# Shaping a nanobody against a Nitrospirota DUF5666 protein

The starting design is a nanobody that rests its CDR2, CDR3 and neighbouring framework against loops and strands of a DUF5666 domain-containing protein from Nitrospirota.

Target sequence: MVSRLLLLTCFLISTTASAQDGGRHVLGTVTAIDEKHIEVRTPKGAAVSVKLTKQARFKDKDNPRSTEPPAVGDRVIIEATKENKILIAREVHYSSAAKKALLAAP

Starting nanobody: EVQLVESGGGLVQPGGSLRLSCVGSGRGFGSASVGWYRQAPGQEPEFLARITVGGFPFYADSVKGRFTISRDLAKSTVYLQMDYLKPEDTAVYYCNAVNRAAGIDAWGQGTQVTVSS

All structures and binding effects here are computed, not measured. Numbering is sequential along each chain, without an antibody scheme.

In the binder's CDR2, Arg50 forms a salt bridge with target Glu68, while Thr52, Phe56 and Phe58 cover the target's Ile33–Glu35 stretch. In CDR3, Arg100 pairs with target Asp74. Framework Tyr37 and Phe47 also meet target Glu68. Each step mutates the binder and is compared with the parent sequence, the best design so far.

## CDR2 and the neighbouring loops

How does p.Thr52Asn + p.Phe56Glu affect the bound state?

Result: It is predicted to be greatly destabilised. In the parent, Thr52 lies against target Ile33, and Phe56 against target Asp34 and Glu35. The variant has no reliable pose, but placing glutamate beside two acidic residues plausibly causes repulsion.

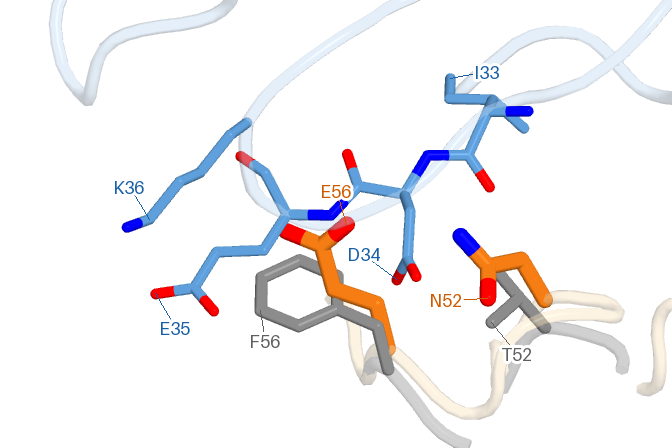
Mutations p.Thr52Asn + p.Phe56Glu are overlaid on the parent's pose near target Ile33–Lys36, with old side chains gray, new ones orange and target residues blue. Only one of the repeated predictions is pictured each time, with dashes for its possible hydrogen bonds; the text follows the consensus of the predictions, so the two can differ.

If the binder carries p.Ser31Asn + p.Ser33Asp, does binding get stronger?

Result: Yes, predicted binding strengthens. Neither CDR1 serine has a steady target contact. Asn31 only grazes target Val72, but Asp33 nestles against target Ala71 and Val72 and hydrogen-bonds to the latter's backbone, as suits a carboxylate. The pose shifts, and binder Arg50 gains a bond to the backbone of target Pro69. Asp33 looks the likelier contributor, although it is not tested alone. Both mutations are carried forward.

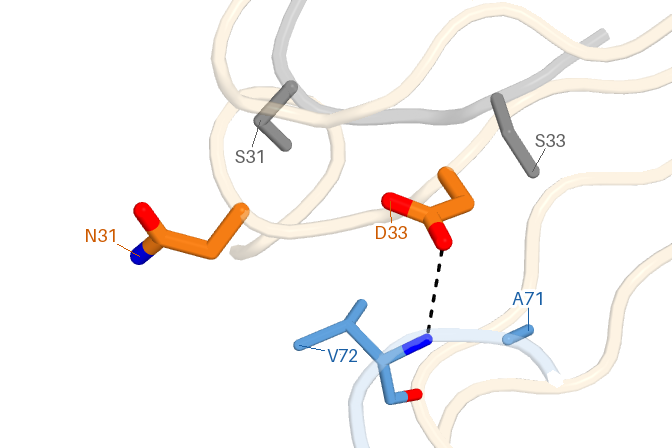
Mutations p.Ser31Asn + p.Ser33Asp appear beside target Ala71 and Val72.

Could p.Phe56Ser + p.Ala101Leu cost the binder some grip?

Result: Yes, the modelled grip loosens sharply. Small Ser56 reaches target Asp34 but no longer Glu35. In CDR3, Leu101 touches target Val72 and Gly73 but lacks alanine's backbone hydrogen bond to Gly73. The binder shifts and its Asp33 loses its contacts, perhaps because leucine's bulk prevents a close approach.

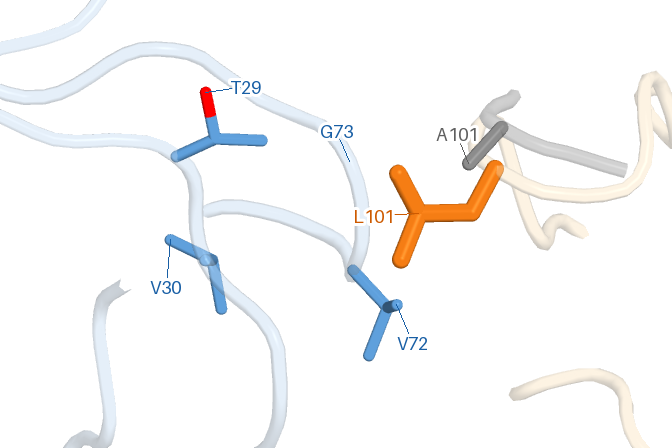
Mutation p.Ala101Leu is shown near target Val72 and Gly73, with the parent overlaid on the new pose.

What does p.Arg50Ile + p.Thr52Ala do to the bound state?

Result: It is computed to be far less stable. Binder Arg50 supplies a salt bridge to target Glu68 and a hydrogen bond to the backbone of target Pro69, while Thr52 just brushes target Ile33. No dependable pose emerges. Isoleucine can make neither of arginine's bonds, a likely part of the loss.

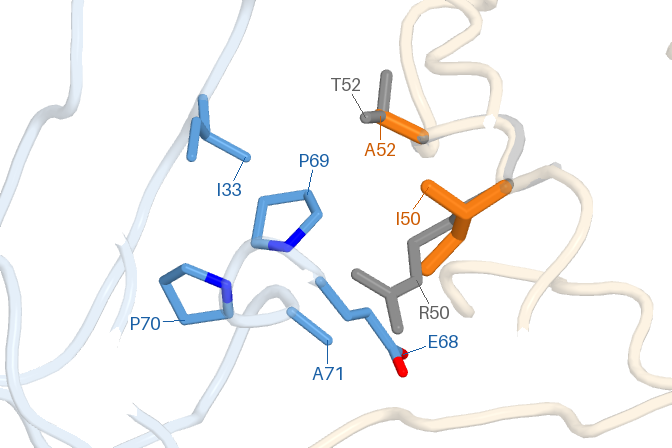
Mutations p.Arg50Ile + p.Thr52Ala are overlaid on the parent's pose near target Ile33, Glu68 and Pro69.

Would p.Thr52Asn + p.Phe56Tyr strengthen binding?

Result: Yes, binding is expected to strengthen. The amide of Asn52 turns a marginal touch into a hydrogen bond to the backbone of target Ile33. Tyr56 keeps a ring on target Asp34, though not Glu35. New hydrogen bonds join binder Arg50 to the backbone of target Pro70, and the backbone of binder Tyr59 to target Glu35. Since the first step also has Asn52, the contrast suggests that position 56 prefers tyrosine to glutamate, though CDR1 differs too. Both mutations join the parent sequence.

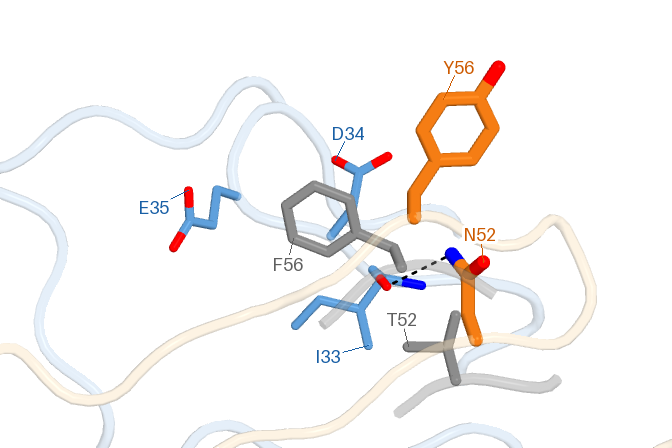
Mutations p.Thr52Asn + p.Phe56Tyr appear with target Ile33, Asp34 and Glu35.

## Along the target's Glu68–Asp74 stretch

Might p.Asp33Tyr + p.Arg50Ile loosen the binder's hold?

Result: Yes, the predicted hold is much looser. In the parent, these side chains bond to the target backbone at Pro69, Pro70 and Val72, and Arg50 also pairs with target Glu68. The variant cannot be placed with confidence. A bulky ring and a nonpolar branch probably cannot reproduce that polar network.

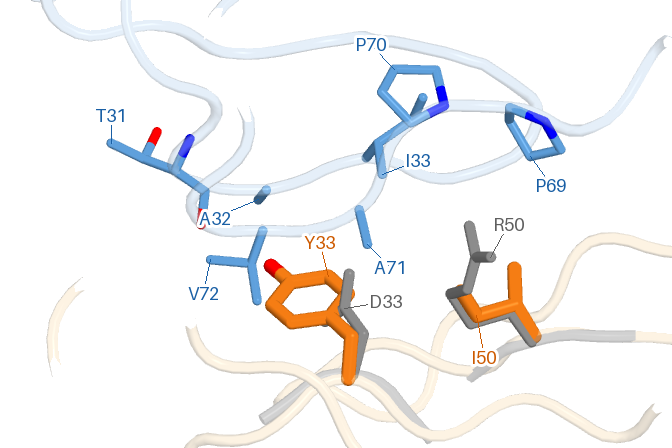
Mutations p.Asp33Tyr + p.Arg50Ile are overlaid on the parent's pose near target Pro69–Val72.

How does the bound state respond to p.Arg50Lys + p.Phe58Tyr?

Result: It is strongly destabilised in the prediction. Lys50 keeps the bonds to target Glu68 and Pro69 but loses those contacts arginine makes with Pro70 and Ala71. Binder Phe58 fits against target Asp34, Glu35, Phe58 and Pro69, whereas tyrosine retains only Pro69. Target Glu35 also loses its bonds to binder Tyr59 and Lys64. Arginine's forked hydrogen-bonding tip, a ring without a hydroxyl, or both may matter.

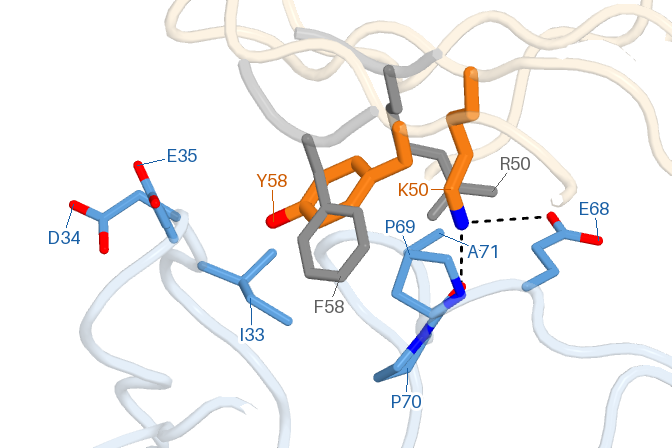
Mutations p.Arg50Lys + p.Phe58Tyr appear with target Ile33–Glu35 and Glu68–Ala71.

With p.Asp33Asn + p.Pro57Glu, does binding get stronger?

Result: No, it is predicted to weaken instead. Asn33 preserves aspartate's contacts. Pro57 skims target Asp34 and Glu35, while Glu57 finds no steady partner, and binder Asn52 loses its bond to target Ile33. Other contacts form, so the cause is unclear, though added negative charge near the acidic loop may contribute.

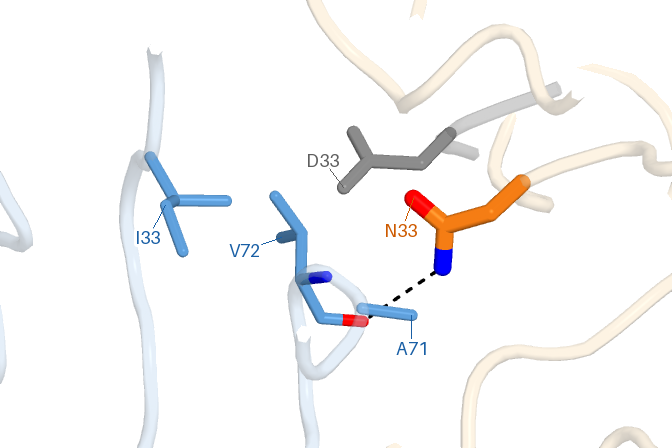
Mutation p.Asp33Asn appears with target Ile33, Ala71 and Val72.

Could p.Arg100Ser + p.Asp105Thr cost the binder some grip?

Result: No, the computed grip tightens. In CDR3, Arg100 has a salt bridge to target Asp74 but sits near the like-charged target Lys99. Ser100 hydrogen-bonds to Asp74 instead and pairs backbone to backbone with target Val72. Thr105 rests on target Lys99, which Asp105 scarcely reaches. Closer backbone pairing and less repulsion may outweigh the lost salt bridge. Both mutations are kept.

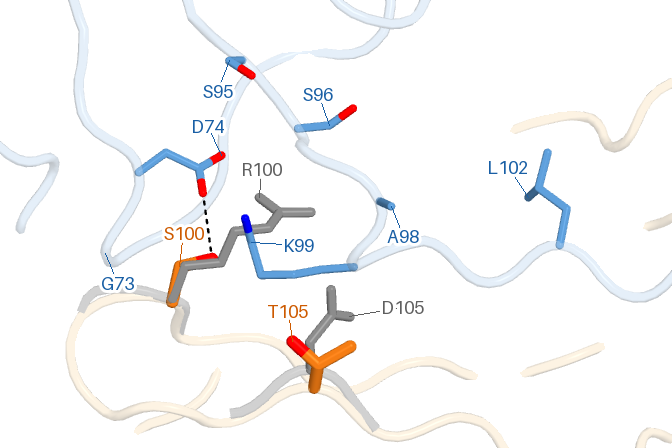
Mutations p.Arg100Ser + p.Asp105Thr appear with target Asp74, Ser96 and Lys99.

## CDR2's aromatic residues and CDR1's aspartate

What is the impact of p.Tyr56Leu + p.Phe58Tyr on the bound state?

Result: It is predicted to be far less stable. The parent's rings both meet target Asp34, and binder Phe58 also reaches target Glu35, Phe58 and Pro69. Without a trustworthy pose the cause is uncertain, but this second loss involving Tyr58 suggests that its hydroxyl fits poorly.

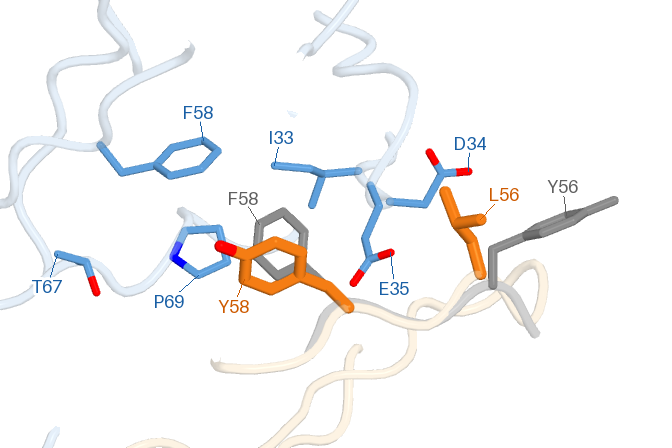
Mutations p.Tyr56Leu + p.Phe58Tyr are overlaid on the parent's pose near target Asp34, Phe58 and Pro69.

Does a binder carrying p.Asp33Ser + p.Tyr59Asp bind more strongly?

Result: No, modelled binding weakens greatly. The parent bonds to target Val72 through Asp33 and to target Glu35 through Tyr59's backbone, while the variant has no convincing pose. Serine may be too short for the first bond, and Asp59 may repel Glu35.

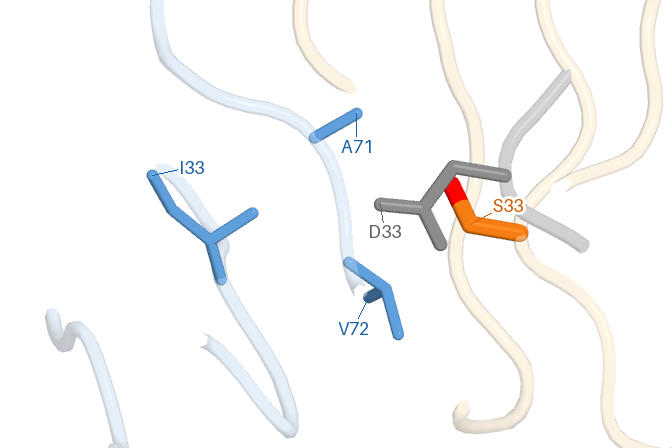
Mutation p.Asp33Ser appears with target Ile33, Ala71 and Val72.

Could the grip slacken with p.Phe58Leu + p.Tyr59Phe?

Result: Yes, it is expected to slacken greatly. No reliable pose shows what becomes of the old contacts. Because Tyr59 bonds to target Glu35 through its backbone, which phenylalanine shares, losing the broad, flat ring at binder position 58 seems the likelier cause.

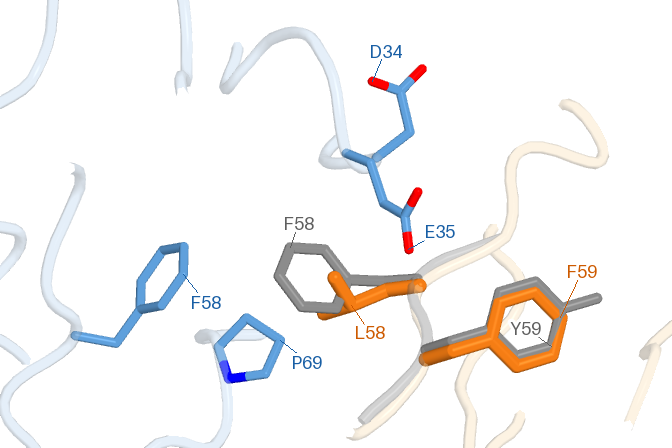
Mutations p.Phe58Leu + p.Tyr59Phe are overlaid on the parent's pose near target Glu35, Phe58 and Pro69.

How does p.Asp33Asn + p.Tyr59Val affect the bound state?

Result: It is computed to be heavily destabilised, leaving the pose uncertain. Asn33 keeps the bond to target Val72 in an earlier step, so branched Val59 may be disturbing the backbone that meets target Glu35. A cost from losing aspartate's charge remains possible.

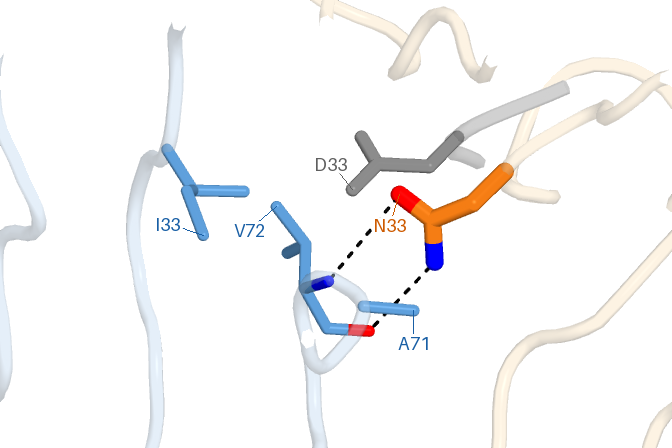
Mutation p.Asp33Asn is shown beside target Ile33, Ala71 and Val72.

## The CDR3 side of the interface

Would binding strengthen with p.Tyr56Phe + p.Ala101Leu?

Result: No, predicted binding is much weaker. Phe56 keeps tyrosine's contact with target Asp34. Leu101 touches target Thr29 and Gly73, but the backbone bond to Gly73 disappears, as in the earlier leucine variant. Position 101 thus seems to need a small residue.

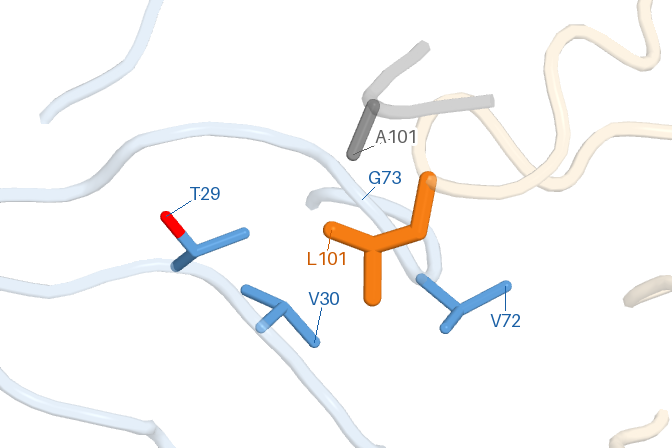
Mutation p.Ala101Leu appears with target Thr29, Val30, Val72 and Gly73.

Might p.Pro57Lys + p.Thr105Glu cost the binder some hold?

Result: Yes, the modelled hold loosens greatly. In the parent, Pro57 grazes target Asp34 and Glu35, and Thr105 leans on target Lys99. Both new charges look complementary, yet no credible pose results, and the contacts do not explain why. Proline's rigidity may help shape CDR2.

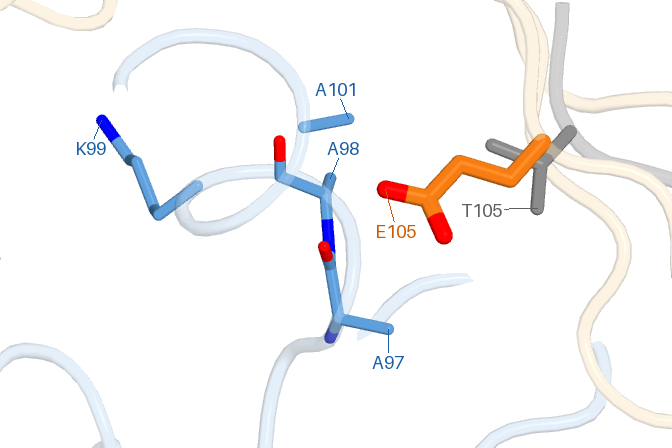
Mutation p.Thr105Glu appears with target Ala97, Ala98, Lys99 and Ala101.

What does p.Ala32Thr + p.Ser100Arg do to the bound state?

Result: It is predicted to be greatly destabilised. In CDR1, Thr32 only brushes target Val72, as alanine does. Arg100 regains the salt bridge to target Asp74 and bonds to target Ser96, but serine's backbone pairing with Val72 is lost, as is binder Tyr59's bond to target Glu35. This fits a preference for serine, though Thr32 may share responsibility.

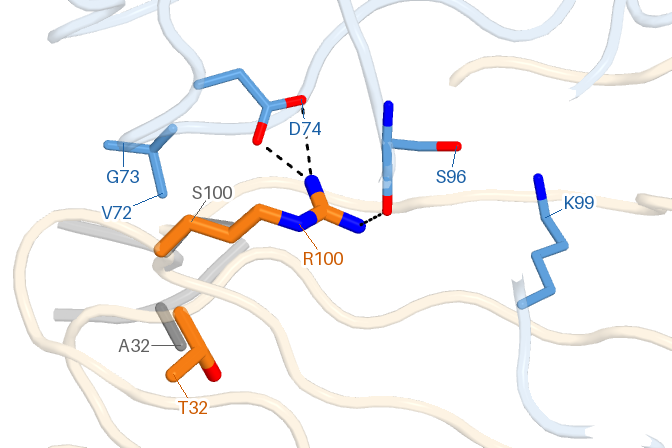
Mutations p.Ala32Thr + p.Ser100Arg appear with target Val72, Asp74 and Ser96.

## The whole interface

The best design carries p.Ser31Asn + p.Ser33Asp + p.Thr52Asn + p.Phe56Tyr + p.Arg100Ser + p.Asp105Thr. It has a confidently modelled interface and is predicted to bind far better than the start.

Final nanobody: EVQLVESGGGLVQPGGSLRLSCVGSGRGFGNADVGWYRQAPGQEPEFLARINVGGYPFYADSVKGRFTISRDLAKSTVYLQMDYLKPEDTAVYYCNAVNSAAGITAWGQGTQVTVSS

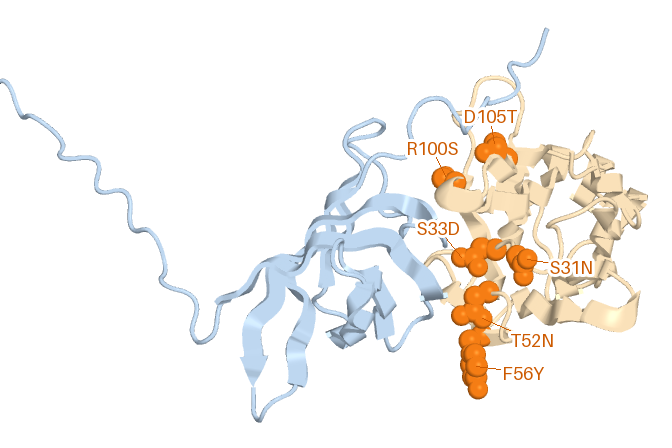
The final complex shows the target in pale blue and the binder in pale orange, with side chains changed from the start as orange spheres.

The predictions favour a binder that hydrogen-bonds to this target's exposed backbone: Asp33 to target Val72, Asn52 to target Ile33, and Arg50 to target Pro69, alongside its salt bridge to target Glu68. They favour aromatic residues along the target's Asp34–Glu35 loop, with phenylalanine at binder position 58 and tyrosines at 56 and 59. Framework Tyr37 and Phe47 flank target Glu68, and framework Lys64 pairs with target Glu35. In CDR3, compact Ser100 and Ala101 allow backbone pairing with target Val72 and Gly73, while neutral Thr105 meets target Lys99.

The predictions disfavour bulk at binder positions 100 and 101, acidic residues at 56, 57 or 59, and even conservative replacements of Asp33, Arg50 or Phe58. Because the mutations come in pairs, each single-position preference remains an inference.